# Nanobody Mutations Against an HTH iclR-Type Domain-Containing Protein

The target is an HTH iclR-type domain-containing protein from Actinomycetes.

Target sequence: MSEIFPDKFTPIERTIVGEAAALLALLGSHSMSVGQLYTEHRQTEASSTYDSFAAALTLLYGAGVLDYRDQIVRVT

Starting nanobody, numbered sequentially along the chain: DVQLQASGGGSVQAGGSLRLSCVASQNISDLWILGWYRQVPGSQRERVALIVADYINYAGSVEGRFTISRDNAKNSIYLQMNNLKPEDSAVYYCRATGISDYWGQGTQVTVSS

Co-folded model of the target and the binder:
Amino acid sequence: MSEIFPDKFTPIERTIVGEAAALLALLGSHSMSVGQLYTEHRQTEASSTYDSFAAALTLLYGAGVLDYRDQIVRVT
Amino acid sequence: DVQLQASGGGSVQAGGSLRLSCVASQNISDLWILGWYRQVPGSQRERVALIVADYINYAGSVEGRFTISRDNAKNSIYLQMNNLKPEDSAVYYCRATGISDYWGQGTQVTVSS
């Protein structure tokens, strides 16, 4: 992991909402399992933890933008 | 604690336009999912448009006709609704959600044929 240079403020890319936006972009029109989504997410965001991923996913679900059926997520 | 005040609803003929506004009592930032939802009596509240950081999402039924935007200096979110159809008639609610979840009181949009 490279150092985060602009200091102790968290840039939007490292917030739960920023992570949620990244998940939406990754999903696009695809459907995949939660595990597949996490694995693919970590390929570009290696510092992401499962806890932050789960929080972001939960936020998107509560916003009504995700459909979740049989362990598969997709953008509705 | 955030308070959201929605306004701009009204009655319009099909094909018309309306612009909804939602003013927050505090700074709203990229740390919130911001959006507009709508509900007709007897149905569940449905997503219309969201801002998720720099990502914007629209329900398929409104894509190309509605535009969500924000003005951080005015703590406001907007929904520009063009080419309105009778099926767009509903109460429209703004929402800010993140660590907490806040809803506006709603504003009625009525589109007559």

Every structure and every verdict on binding below is a computed prediction, and none has been tested by experiment.

## CDR1 and CDR2 against the helices

Trial 1 applies V52S in CDR2 and G98S in CDR3 to the starting nanobody. If V52S/G98S were made, predicted binding to the target would probably be badly compromised, so the starting design remains the incumbent. Binder Val52 lies against target Ala20, Ala21 and Leu24, while Gly98 only grazes target Leu59. The variant yields no reliable modelled pose, so its new contacts cannot be read. Polar serine probably suits the nonpolar surface around Ala21 less well than valine, though G98S may share the blame.

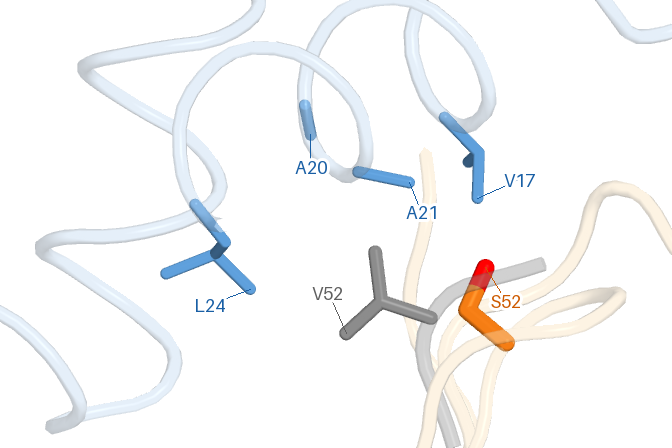
Close-up of V52S laid onto the earlier design's pose, with the old side chain gray, the new one orange and target residues Val17, Ala20, Ala21 and Leu24 blue. Each close-up shows one of several predicted models, with close polar atoms joined by dashes; some don't hold up in repeat predictions, and the text doesn't count them.

Trial 2 applies D30Q, L31F and W32Y in CDR1 and N57R in CDR2. The D30Q/L31F/W32Y/N57R variant is thought to leave this binder better able to bind the target, and it becomes the incumbent. The modelled pose moves. Tyr32 now rests on target Phe9, Val17 and Leu59, where Trp32 had only light contact with Val17. Arg57 hydrogen-bonds to the backbone of target Gly28 and covers Val75, which Asn57 merely brushed. Gln30 and Phe31 trade the packing of Asp30 on Ile12 and Leu31 on Thr15 for slight contact with Phe9. Binder Tyr37 loses its contacts with Ala63, but Arg95 gains a hydrogen bond to that residue's backbone. Arginine's long, polar side chain plausibly helps at position 57, but the gain belongs to the set.

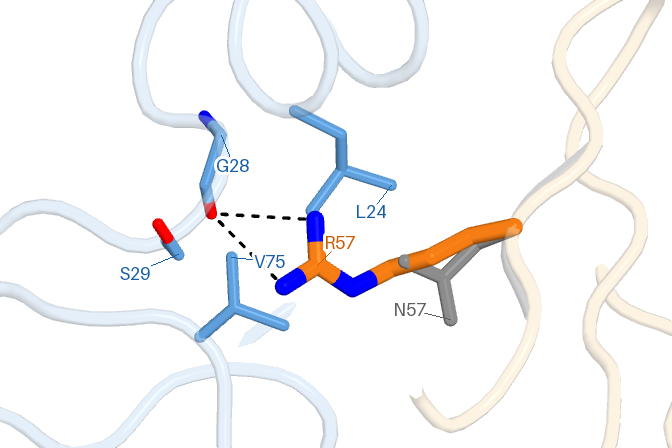
Close-up of N57R, with the old binder laid onto the new pose and target residues Leu24, Gly28, Ser29 and Val75 drawn.

Trial 3 applies F31L in CDR1 and V52I in CDR2. It is the F31L/V52I variant whose binding is assessed here, and that predicted binding is weaker than the incumbent's, which stays. Ile52 keeps target Ala21 and Leu24 and adds Val17, yet the pose shifts and Tyr32 gives up Phe9, Val17 and Leu59. Leu31 touches Val17 only lightly. New contacts from binder Ile33, Arg47 and Thr97 do not appear to compensate. The larger isoleucine may disturb the fit, but F31L could contribute equally.

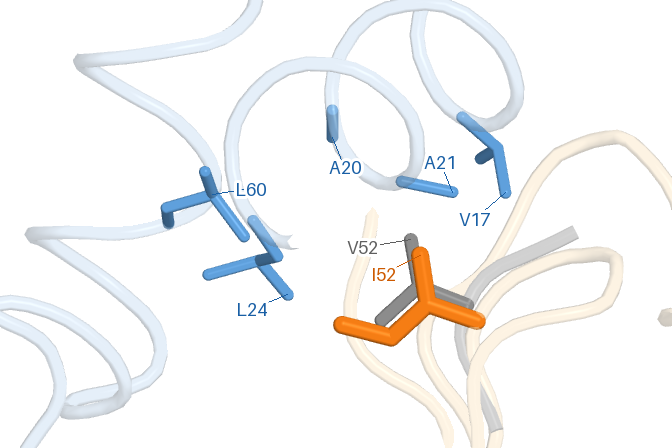
Close-up of V52I, with target residues Val17, Ala20, Ala21, Leu24 and Leu60 drawn.

Trial 4 applies Y32F in CDR1, A53G and Y55K in CDR2, and T97S in CDR3. Y32F/A53G/Y55K/T97S likely makes the binder, relative to the incumbent, a much looser one by prediction, and it is set aside. Before the change, binder Tyr55 sits on target Ala21, Leu24 and Ala25, and Tyr32 covers Phe9, Val17 and Leu59. Ala53 and Thr97 make only minor contacts. The model settles on no dependable arrangement afterward. A charged lysine among nonpolar residues is a plausible problem, although the four mutations cannot be separated.

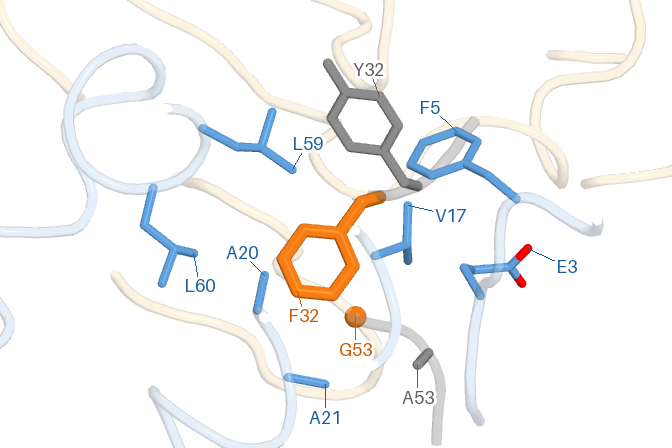
Close-up of Y32F and A53G, with target residues Glu3, Phe5, Val17, Ala20, Ala21, Leu59 and Leu60 drawn.

Trial 5 applies S29Y and F31L in CDR1 with V52T and A53F in CDR2. It seems that S29Y/F31L/V52T/A53F, when placed in the incumbent, is strongly unfavorable to predicted binding, so the incumbent is kept. Phe53 gains packing on target Gly18 and Ala21, and Leu31 on Pro6. Thr52, however, retains Ala21 but not Leu24, Tyr29 holds no lasting contact, and Tyr32 again loses Phe9, Val17 and Leu59 as the pose moves. Bulky phenylalanine may crowd a spot that alanine fills lightly, but the set hides each mutation's share.

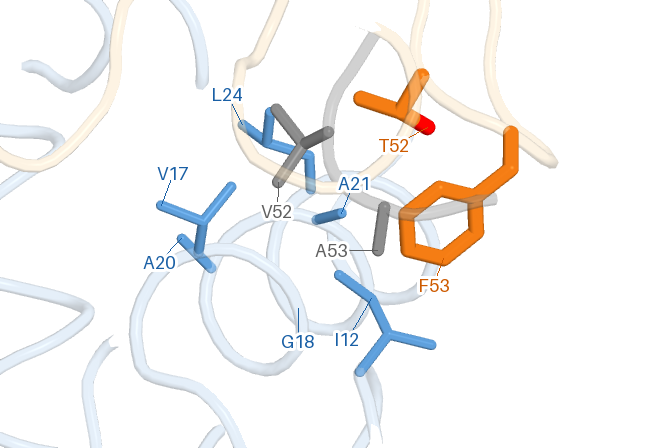
Close-up of V52T and A53F, with target residues Ile12, Val17, Gly18, Ala20, Ala21 and Leu24 drawn.

Trial 6 applies Q30G, F31I and I33A in CDR1 with V52T in CDR2. If Q30G/F31I/I33A/V52T were made, predicted binding would probably be severely compromised; the incumbent is unchanged. Binder Ile33 normally lies on target Leu59, and Val52 on Ala21 and Leu24, while Gln30 and Phe31 skim Phe9. No trustworthy pose emerges for the variant. Alanine offers less nonpolar surface than isoleucine, which may matter here, but nothing isolates it.

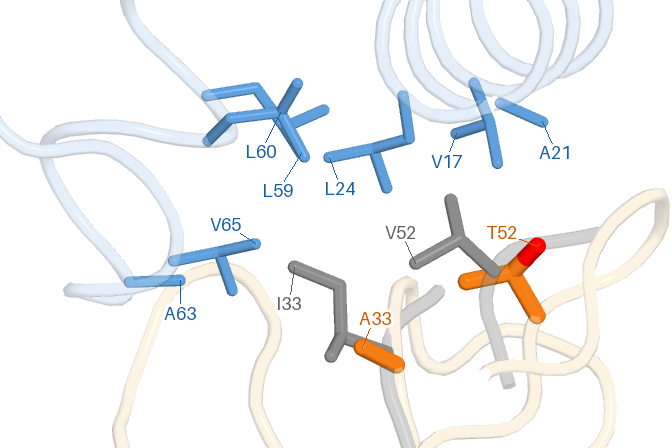
Close-up of V52T and I33A laid onto the earlier design's pose, with target residues Val17, Ala21, Leu24, Leu59, Leu60, Ala63 and Val65 drawn.

Trial 7 applies Q30D in CDR1 and R57N in CDR2. The Q30D/R57N variant is thought to leave this binder less able to bind the target, and the incumbent stands. Asn57 loses the hydrogen bond to the backbone of target Gly28 and only skims Val75. Asp30 has no stable contact in place of Gln30's light touch on Phe9. The pose also shifts, costing Ile33 its packing on Leu59 and Arg47 its hydrogen bond to Thr76. Asparagine's shorter side chain probably reaches less well than arginine's.

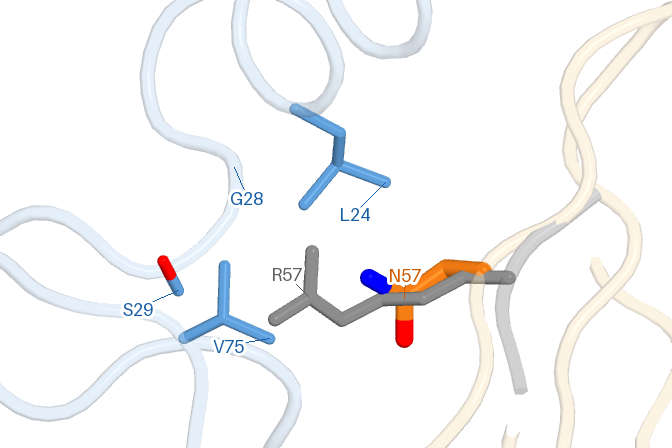
Close-up of R57N, with target residues Leu24, Gly28, Ser29 and Val75 drawn.

Trial 8 applies Y55R and R57G, both in CDR2. It is the Y55R/R57G variant whose binding is assessed here, and that predicted binding is far weaker than the incumbent's, which is retained. Tyr55 covers target Ala21, Leu24 and Ala25, and Arg57 provides the Gly28 hydrogen bond and the Val75 packing. The modelled variant has no pose firm enough to interpret. Glycine has no side chain to replace arginine's contacts, and a charge at position 55 may also be costly.

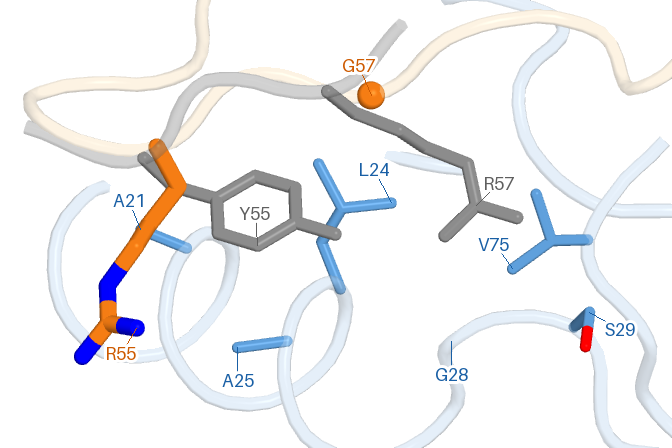
Close-up of Y55R and R57G, with target residues Ala21, Leu24, Ala25, Gly28, Ser29 and Val75 drawn.

## CDR3 and its neighbors

Trial 9 applies A53S in CDR2 and T97F in CDR3. A53S/T97F likely makes the binder, relative to the incumbent, a tighter one by prediction, and it takes over as the incumbent. Phe97 packs against target Gly62 and Ala63, where Thr97 had slight contact with Ala63 alone. Ser53 keeps the same light contacts with Val17 and Ala21 that Ala53 had. Elsewhere, binder Tyr32 gains packing and a hydrogen bond with target Glu13. Phenylalanine's larger nonpolar surface plausibly helps, although A53S is not ruled out.

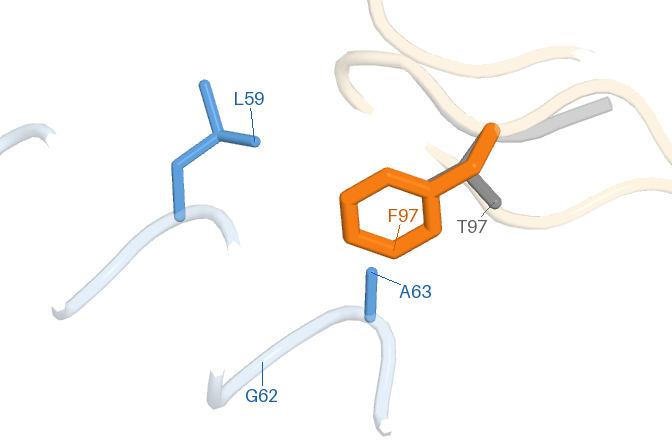
Close-up of T97F, with target residues Leu59, Gly62 and Ala63 drawn.

Trial 10 applies Y55L and R57W in CDR2. It seems that Y55L/R57W, when placed in the incumbent, is strongly unfavorable to predicted binding, and the mutations are not carried forward. Leu55 still contacts target Ala21, Leu24 and Ala25. Trp57 packs on Leu24 and Val75 but drops the hydrogen bond to Gly28, and binder Val52 loses Leu24. Arg47 and Ser53 gain some packing. The missing polar contact may contribute, but the contacts do not fully explain so large a drop.

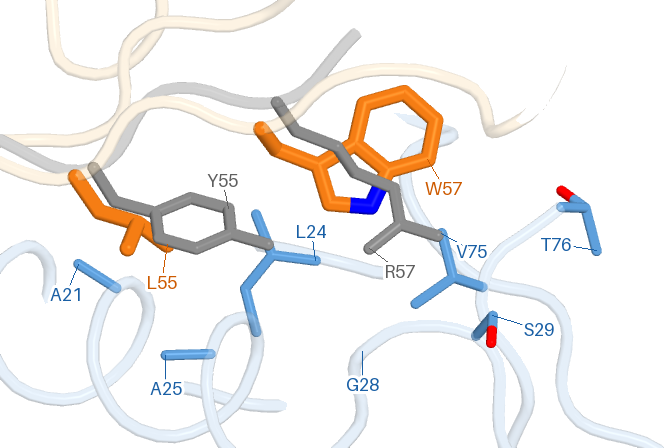
Close-up of Y55L and R57W, with target residues Ala21, Leu24, Ala25, Gly28, Ser29, Val75 and Thr76 drawn.

Trial 11 applies Q30D and Y32W in CDR1, R57K in CDR2 and F97V in CDR3. If Q30D/Y32W/R57K/F97V were made, predicted binding would probably be compromised, so the incumbent holds. Trp32 keeps target Val17 and Leu59 but loses Phe9 and Glu13, including the hydrogen bond. Lys57 keeps Val75 without the Gly28 bond, Val97 only grazes Ala63, and Asp30 loses Gln30's packing on Lys8. Valine's smaller surface could explain the thinner CDR3 contact, but the overall loss is shared.

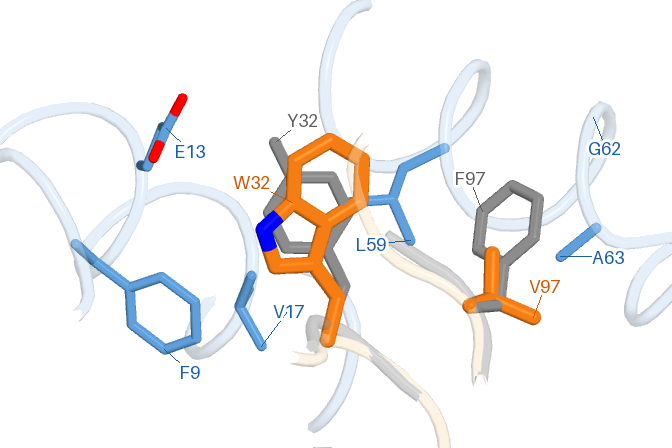
Close-up of Y32W and F97V, with target residues Phe9, Glu13, Val17, Leu59, Gly62 and Ala63 drawn.

Trial 12 applies L50V in CDR2 and F97T in CDR3. The L50V/F97T variant is thought to leave this binder far less able to bind the target, and the incumbent remains. Leu50 rests on target Val65, and Phe97 on Gly62 and Ala63. The variant's placement is too uncertain to show what replaces them. Both mutations shrink nonpolar side chains, a plausible shared cause.

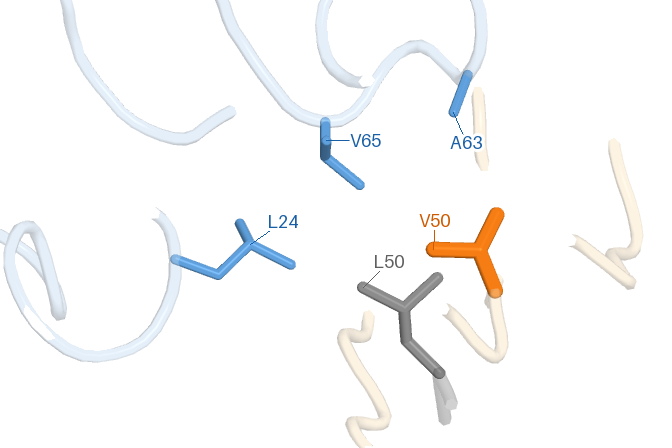
Close-up of L50V, with target residues Leu24, Ala63 and Val65 drawn.

Trial 13 applies Q26F, Y32V and I33F in CDR1 with R95Q in CDR3. It is the Q26F/Y32V/I33F/R95Q variant whose binding is assessed here, and that predicted binding is much weaker than the incumbent's, which is kept. Gln26 has no lasting contact to lose, but Tyr32 bonds to target Glu13, Ile33 packs on Leu59, and Arg95 both packs on Ala63 and hydrogen-bonds to its backbone. No usable pose follows. Valine cannot supply tyrosine's hydroxyl or aromatic ring, which may be part of the loss.

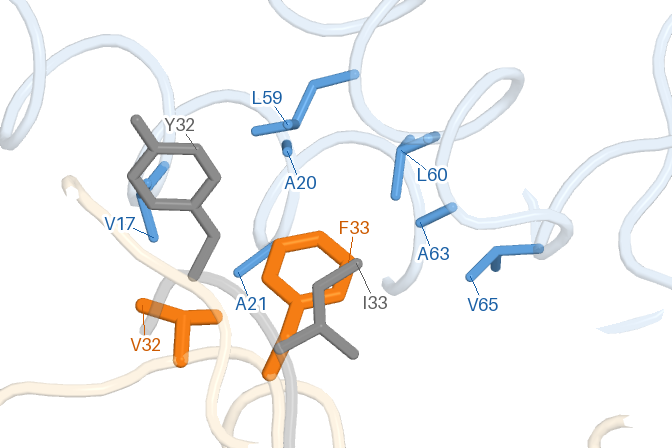
Close-up of I33F and Y32V, with target residues Val17, Ala20, Ala21, Leu59, Leu60, Ala63 and Val65 drawn.

Trial 14 applies S53N in CDR2 and R95I in CDR3. S53N/R95I likely makes the binder, relative to the incumbent, a far looser one by prediction, and it is not adopted. Ser53 only brushes target Val17 and Ala21, whereas Arg95 holds Ala63 through packing and a backbone hydrogen bond. The model gives no clear view of the altered interface. Isoleucine's side chain cannot hydrogen-bond, a likely handicap, though S53N is untested alone.

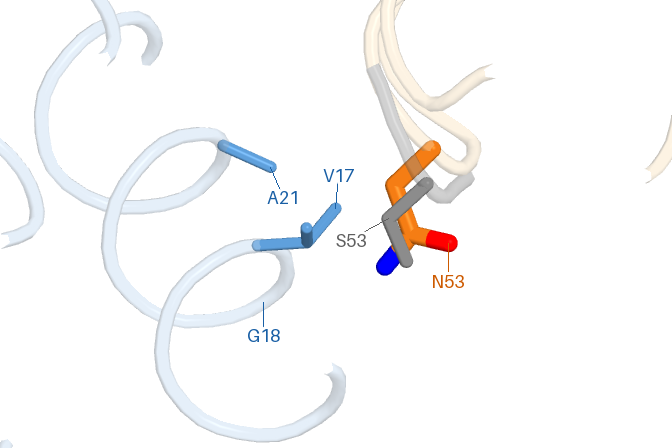
Close-up of S53N, with target residues Val17, Gly18 and Ala21 drawn.

## The CDR1 edge and surrounding contacts

Trial 15 applies N27W in CDR1 and I99K in CDR3. It seems that N27W/I99K, when placed in the incumbent, is favorable to predicted binding, and the variant becomes the incumbent. Trp27 packs on target Lys8, as Asn27 did, while Lys99 lightly touches Glu13, where Ile99 had no stable contact. Binder Ser29 also gains packing on Asp7 and a backbone-to-backbone hydrogen bond with Lys8. Lysine's charge is opposite to that of Glu13, which may help, but the mutations' contributions remain unresolved.

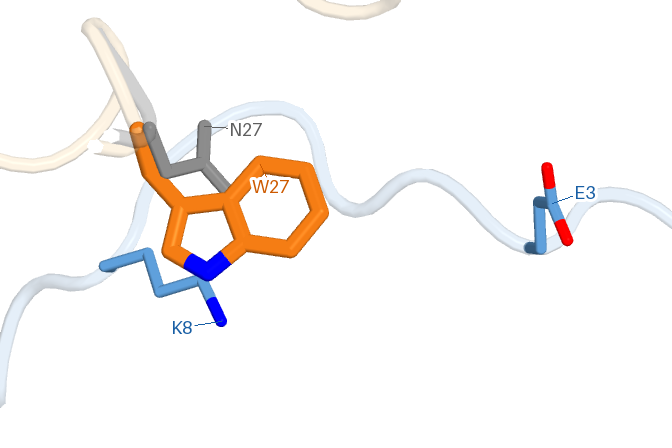
Close-up of N27W, with target residues Glu3 and Lys8 drawn.

Trial 16 applies Y32W in CDR1, S53A and R57N in CDR2, and F97V in CDR3. If Y32W/S53A/R57N/F97V were made, predicted binding would probably be compromised, and the incumbent is unchanged. Trp32 still packs on target Phe9, Glu13, Val17 and Leu59 but loses the hydrogen bond to Glu13. Asn57 loses the one to Gly28, and Val97 only skims Ala63. Ala53 retains Ser53's light contacts, while Arg47 loses a bond to Thr76 and Arg95 its packing on Ala63. Fewer polar contacts and a smaller residue 97 plausibly combine here.

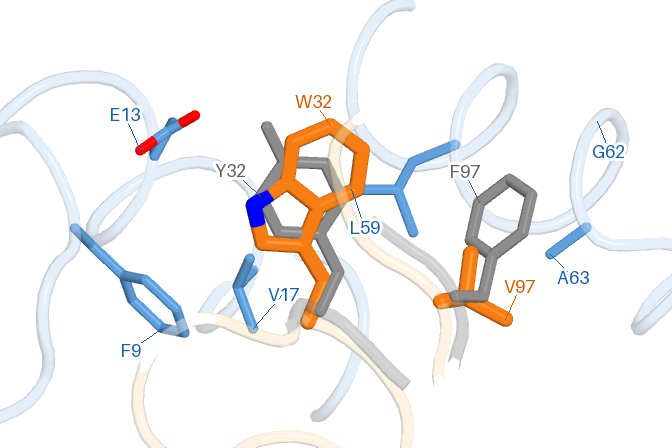
Close-up of Y32W and F97V, with target residues Phe9, Glu13, Val17, Leu59, Gly62 and Ala63 drawn.

## The best design and what this target wants

The variant from trial 15 is the overall best, predicted to be far better than the starting nanobody.

Best design: DVQLQASGGGSVQAGGSLRLSCVASQWISQFYILGWYRQVPGSQRERVALIVSDYIRYAGSVEGRFTISRDNAKNSIYLQMNNLKPEDSAVYYCRAFGKSDYWGQGTQVTVSS

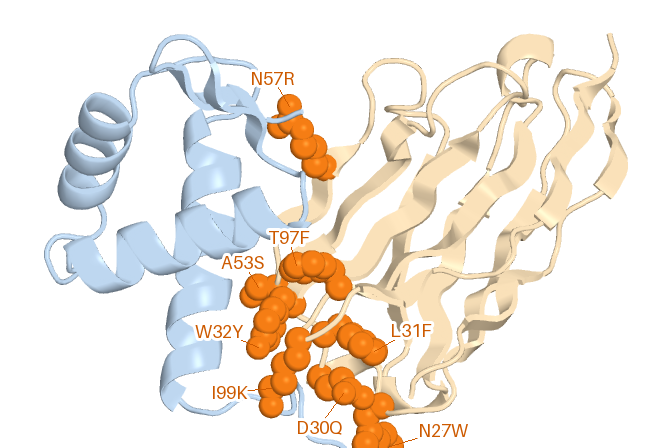
The whole final complex, with the target pale blue, the binder pale orange and the side chains that differ from the start shown as orange spheres.

The predictions favor a nonpolar core bordered by selected polar contacts. Binder position 52 favors valine against target Ala21 and Leu24; serine, threonine and isoleucine all appear in weaker variants. Tyrosine at 55 is the safest choice beside Ala21, Leu24 and Ala25, since variants with lysine, arginine or leucine all fare far worse. Ile33 and Leu50 are also best left alone, though their replacements were never tested singly.

At position 32, tyrosine combines an aromatic surface for Phe9, Val17 and Leu59 with a hydrogen bond to Glu13. At 57, arginine joins Gly28 and Val75, and no substitute tried there retains both contacts. Arg95 deserves similar care near Ala63. Position 97 favors phenylalanine over the smaller threonine and valine, while 53 seems to want a small residue, with serine or alanine making similar contacts.

Near Lys8, Trp27 and Gln30 suit the predicted interface; aspartate at 30 loses contact despite its opposite charge. Most of these mutations were made together, so the lessons are patterns, not isolated effects. The advice is to avoid charge at 55, lost polar reach at 57 and 95, and shrinkage at 97.